Side chains at the interface of an antibody Fv and PhoP

The target is the alkaline phosphatase synthesis transcriptional regulatory protein PhoP from Pirellulaceae, possibly a single domain of it: MSRSTNAKILLVEAERVLADLTAFRLELLGYDLTVVSEGAQARDYLRRSPIDLMIVDTKLPEGDGIEWLTELRLEFKADDFPVMMFSLDPSLESVRRAILAGAQDYLITPFDPTVLEEKVQNLLMLGVTA

The starting binder is an antibody Fv: VH: QVKLVESGGGVVQPGRSLRLSCEASGFTSPEDQYHWVRQAPGKGLEWVAVILLLTNRIYYADSVKGRFTISRDNSKNTVFMQMDSLRAEDTAVYYCHRIALRGRKSFYYWGQGTLVTVSS VL: DIQMTQSPSTLSASVGDRVTITCRASQFIFAFLAWYQQKPGKAPKLLIYKISKLASGVPSRFSGSGSETHFTLTISSLQPDDVATYYCQEGSVYPWTFGQGTKVEIK

The site centres on the target helix spanning T114 to L126 and the tail that follows it, ending at A130. Beside these lie a hydrophobic patch (L92, V95 and I99) and a strand carrying D105 and Y106, with L29, D52 and D79 also within reach. Binder residues are marked HC for the heavy chain or LC for the light chain, and unmarked residues belong to the target. Numbering runs sequentially along each chain and follows no antibody scheme. All structures here are computed, and every statement about binding is a prediction from a modelled interface, with nothing measured.

1. The first mutant is HC T55Y, in CDR-H2, where the threonine only grazes target L29, E117 and Q121. Predicted binding is much weaker than for the starting design, which is retained. The mutant has no reliable pose, so its contacts cannot be read. A plausible explanation is that a space which accommodates threonine is too tight for a tyrosine ring.

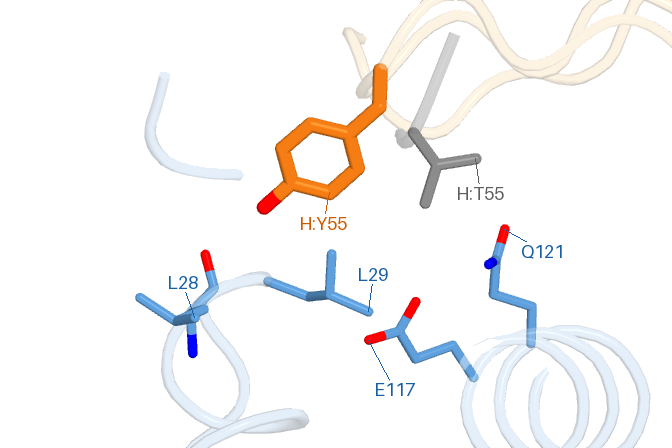
HC T55Y is overlaid on the earlier pose, with the old side chain in gray, the new one in orange and target L28, L29, E117 and Q121 in blue. The close-ups each come from a single predicted structure, whose polar contacts are dashed; the text follows the consensus of the predictions, so the two can differ.

2. LC F28D + F30Q replaces two phenylalanines in CDR-L1. LC F28 rests on target L92, V95 and R96, while LC F30 covers V95, I99, D105 and Y106. The pair makes predicted binding far weaker and is dropped. No trustworthy model of the complex emerges. Polar side chains probably cover this hydrophobic patch poorly, since they are costly to remove from water, but the loss cannot be assigned to either replacement alone.

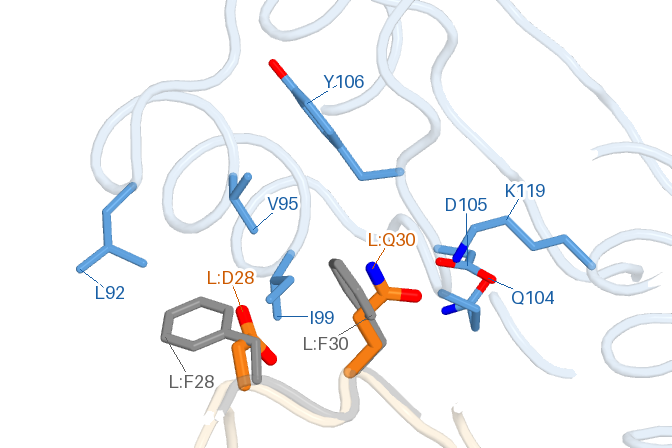
LC F28D + F30Q is overlaid on the earlier pose near target L92, V95, I99, D105 and Y106.

3. LC S56M alters a CDR-L2 serine that touches target A130 and hydrogen-bonds to T129 through its own backbone. Predicted binding is essentially unchanged, and the serine stays. Methionine keeps the A130 contact but loses the bond. Elsewhere, HC R57 gains a hydrogen bond to T114 and LC F30 reaches Q104. These small shifts may offset one another.

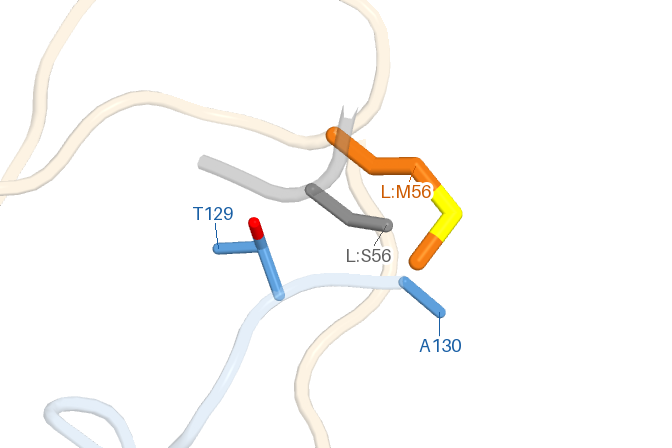
LC S56M is shown with target T129 and A130.

4. HC S106G removes a side chain in CDR-H3. The serine hydrogen-bonds to the backbone of target M125, and its main chain pairs with those of V128 and A130. There is no clear change in predicted binding, so the replacement is not kept. Glycine pairs with the T129 backbone instead, as does HC R104, and HC Y108 meets A130. Meanwhile HC L101 leaves L124, and HC R104 loses its packing against D52 and its bond to the D80 backbone. The target's tail seems able to pair with this loop in more than one way.

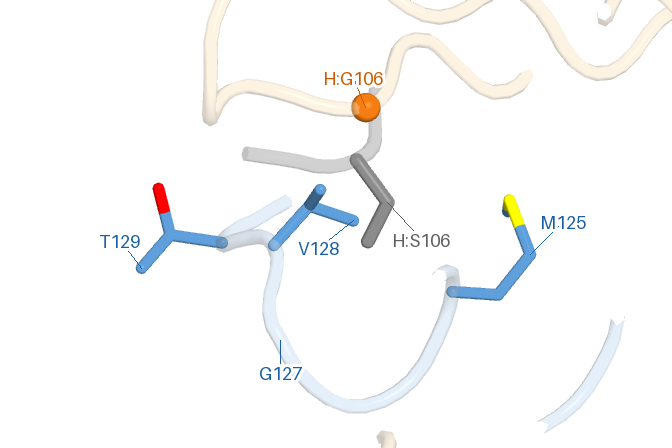
HC S106G appears beside target M125, G127, V128 and T129.

5. LC Y49M changes a framework tyrosine that lies against target T129. Predicted binding stays about level, leaving the starting sequence as the best design so far. Methionine touches both G127 and T129, and LC F30 picks up Q104, but the salt bridge from LC K53 to D79 is lost. A flexible hydrophobic side chain can apparently stand in for the ring, with no net benefit.

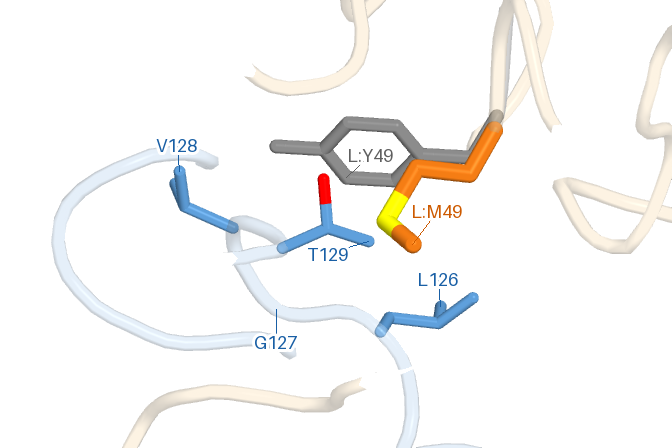
LC Y49M is drawn with target L126, G127, V128 and T129.

6. HC L54F replaces a CDR-H2 leucine nestled against target L29 and Q121. The result is much weaker predicted binding, and leucine is retained. The mutant cannot be placed on the target with confidence. Both side chains are hydrophobic, so shape is the likelier problem: a broad, rigid ring may not fit where the smaller branched chain does.

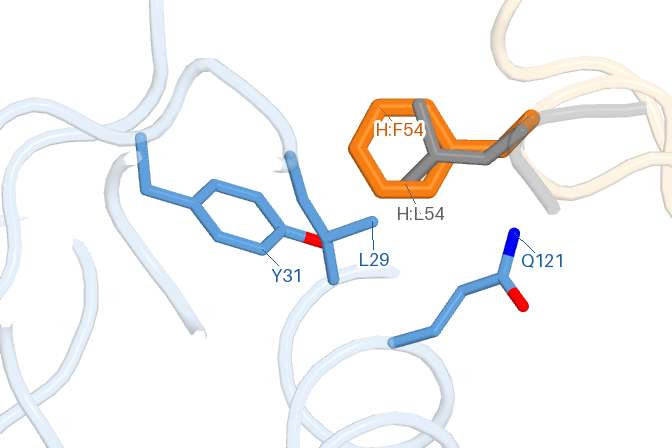
HC L54F is shown among target L29, Y31 and Q121.

7. HC L101R changes a CDR-H3 leucine that contacts target L124. Predicted binding is stronger, and this mutant becomes the best design so far. Arginine lies along both L124 and M125 and hydrogen-bonds to the L124 backbone. Target M125 also gains a contact with HC Q33 while losing one with LC W96. Backbone carbonyls near the end of a helix often lack partners, so the likely advantage is a side chain that donates a hydrogen bond at its tip while its stem preserves the nonpolar contact.

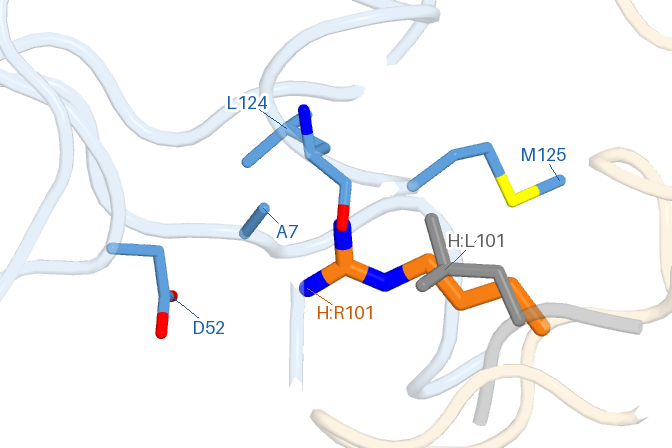
HC L101R is pictured with target A7, D52, L124 and M125.

8. HC R101S + LC S92D shortens that arginine at target L124 and M125 and replaces a CDR-L3 serine that just brushes N122. Compared with the best design so far, predicted binding is far weaker, and neither replacement is kept. The pose is too uncertain to supply contacts. Serine probably cannot reach the arginine's partners, and the aspartate may be repelled by nearby target D105. Either effect, or both, could be responsible.

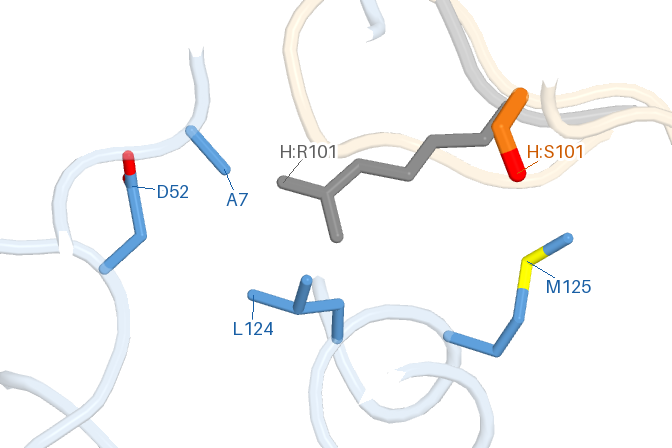
HC R101S is overlaid on the earlier pose beside target A7, D52, L124 and M125.

9. LC S92Y + Y94F changes two CDR-L3 residues that make only glancing contact, the serine with target N122 and the tyrosine with E118 and N122. Together they give stronger predicted binding and join HC L101R in the best design so far. LC Y92 lies against D105, hydrogen-bonds to D105 and K119, and bonds to N122 through its backbone. LC F94 has no persistent target contact. Nearby, LC F30 gains Q104 and LC F32 gives up D105. The contacts suggest that the new tyrosine helps by reaching an acidic and a basic residue at once, although neither replacement is tested alone.

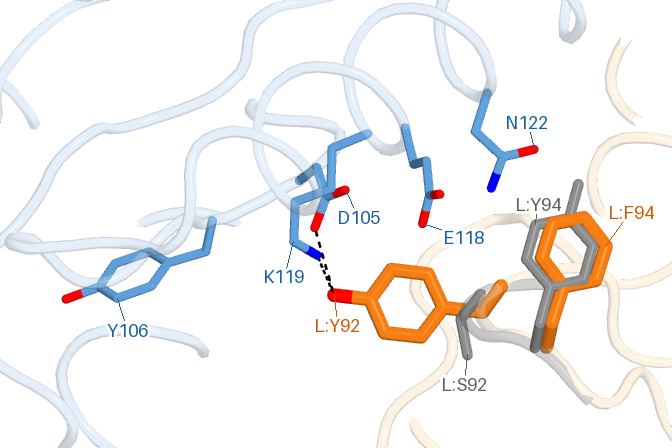
LC S92Y + Y94F is shown with target D105, Y106, E118, K119 and N122.

10. HC S29N + R101K involves CDR-H1 and CDR-H3. In the best design so far, HC S29 hydrogen-bonds to target S4, while HC R101 bonds to the S4 and L124 backbones and lies along L124 and M125. Predicted binding is about the same, and the pair is set aside. Asparagine only skims S4. Lysine lacks the S4 bond but reproduces the contacts with L124 and M125, and HC R104 gains a bond to the D80 backbone. This fits the idea that either long, positive side chain can serve at the helix end.

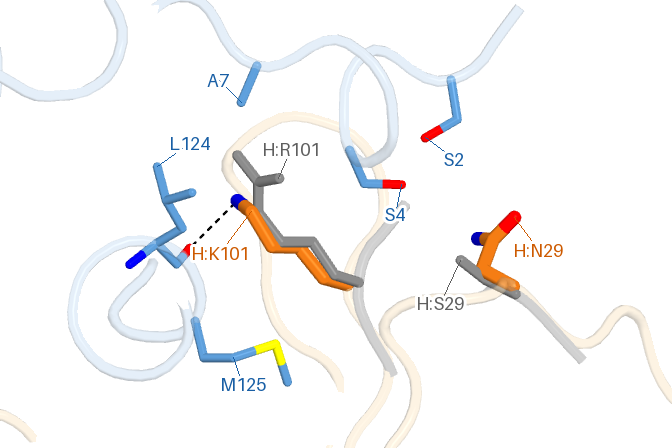
HC S29N + R101K appears with target S2, S4, A7, L124 and M125.

11. HC S29Q replaces only the serine that hydrogen-bonds to target S4. It makes no clear difference to predicted binding, so serine remains. Glutamine finds no lasting partner on the target. The lost bond is probably worth little, as is common near a chain terminus, where residues tend to be mobile and water competes for them.

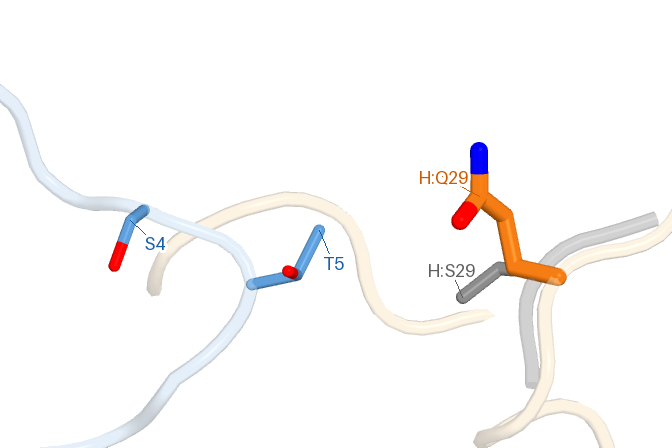
HC S29Q is drawn beside target S4 and T5.

12. HC E31N + LC Y92R replaces a CDR-H1 glutamate resting on target S4 and the tyrosine that engages D105, K119 and N122. Predicted binding weakens, and the mutant is not carried forward. Asparagine makes only faint contact with target Y31 and M125. Arginine forms a salt bridge with D105 but sits close to the like charge of K119. The backbone bonds to N122 from LC positions 91 and 92 both disappear, although HC Q33 gains a bond to it. Repulsion and lost hydrogen bonds may outweigh the salt bridge, but the HC replacement could also contribute.

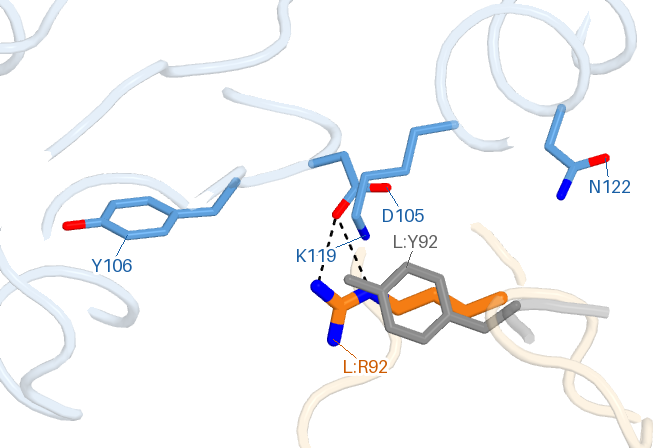
LC Y92R is shown with target D105, Y106, K119 and N122.

13. HC E31T changes the same glutamate at target S4, this time alone. Predicted binding holds steady, and glutamate stays. Threonine leans on T5 instead, apparently swapping one peripheral contact for another. This tolerance hints that LC Y92R caused the loss in the previous mutant, though threonine and asparagine need not behave alike.

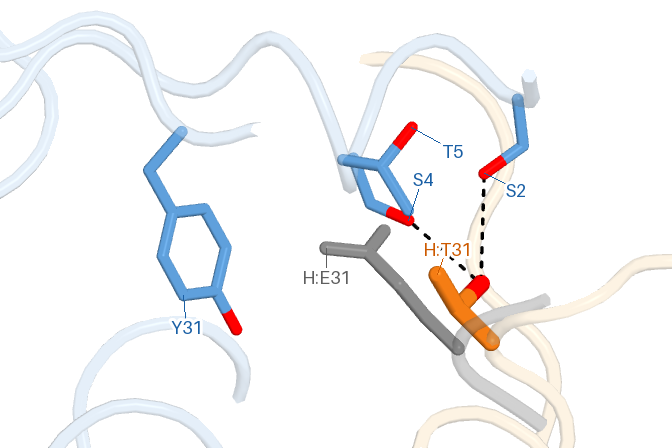
HC E31T is pictured near target S2, S4, T5 and Y31.

14. LC F32I replaces a CDR-L1 phenylalanine that spans target N122, L123 and L126. Weaker predicted binding follows, so phenylalanine is retained. Isoleucine scarcely reaches N122, and LC F28 loses contact with L92 and R96. HC R104 also moves a hydrogen bond from the I51 backbone to that of D80. The shorter, beta-branched side chain probably leaves a gap against the helix and may unsettle the rest of its loop.

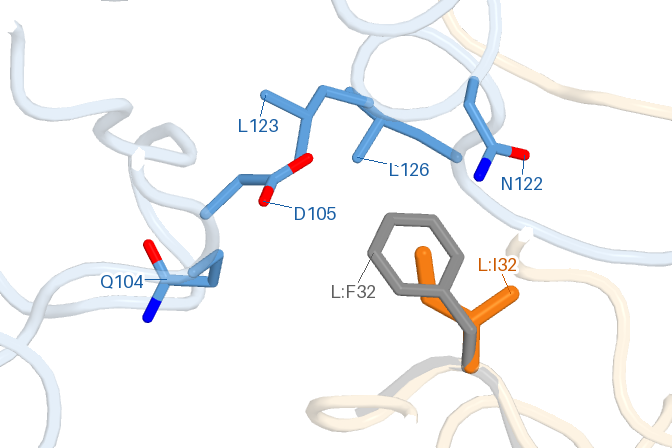
LC F32I appears with target Q104, D105, N122, L123 and L126.

15. LC F32R puts arginine in place of the same ring over target N122, L123 and L126. Predicted binding is comparable to that of the best design so far, which is kept. Arginine maintains the L126 contact, hydrogen-bonds to N122 and the Q104 backbone, and forms a salt bridge with D105. LC Y92 loses its backbone bond to N122. Taken with the isoleucine result, this suggests that reach matters more here than hydrophobicity alone, and that polar bonds can make up for the missing ring.

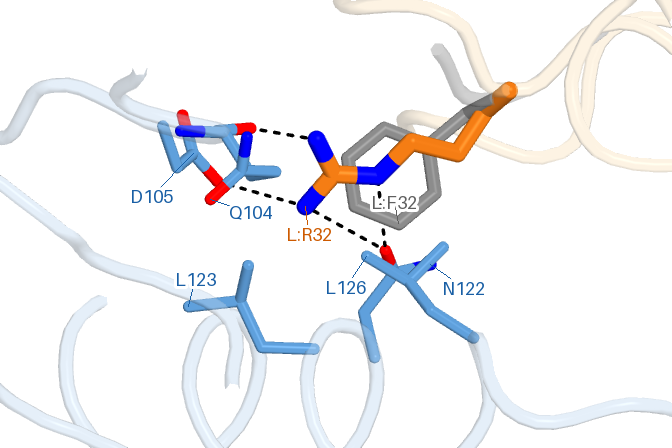
LC F32R is drawn among target Q104, D105, N122, L123 and L126.

The best design overall carries HC L101R + LC S92Y + LC Y94F. Its predicted binding is much stronger than that of the starting design, and its interface is modelled with confidence.

Its sequence is: VH: QVKLVESGGGVVQPGRSLRLSCEASGFTSPEDQYHWVRQAPGKGLEWVAVILLLTNRIYYADSVKGRFTISRDNSKNTVFMQMDSLRAEDTAVYYCHRIARRGRKSFYYWGQGTLVTVSS VL: DIQMTQSPSTLSASVGDRVTITCRASQFIFAFLAWYQQKPGKAPKLLIYKISKLASGVPSRFSGSGSETHFTLTISSLQPDDVATYYCQEGYVFPWTFGQGTKVEIK

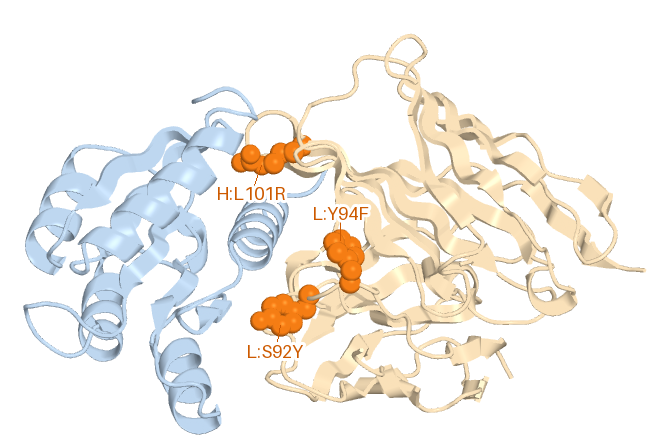
The final complex is shown with the target in pale blue, the binder in pale orange and the side chains of HC L101R + LC S92Y + LC Y94F as orange spheres.

The predictions favor a binder that covers this target's hydrophobic surfaces and reaches the polar groups beside them. Large nonpolar side chains such as LC F28 and LC F30 suit the patch at L92, V95 and I99, while the more compact HC L54 and HC T55 suit the surface near L29 and Q121. HC position 101 favors a long hydrogen-bond donor, arginine or probably lysine, against L124 and M125. Tyrosine appears to suit LC position 92, where it links D105 and K119. LC position 32 needs enough length to reach the helix, which phenylalanine and arginine both supply. Contacts with the target's ends, from HC positions 29, 31 and 106 and LC positions 49 and 56, tolerate the replacements tried without a predicted gain.

The same predictions argue against aromatic rings at HC positions 54 and 55 and a short, branched side chain at LC position 32. With less certainty, because the replacements come in pairs, they also disfavor making LC positions 28 and 30 both polar, cutting HC position 101 down to serine, and placing either charge at LC position 92.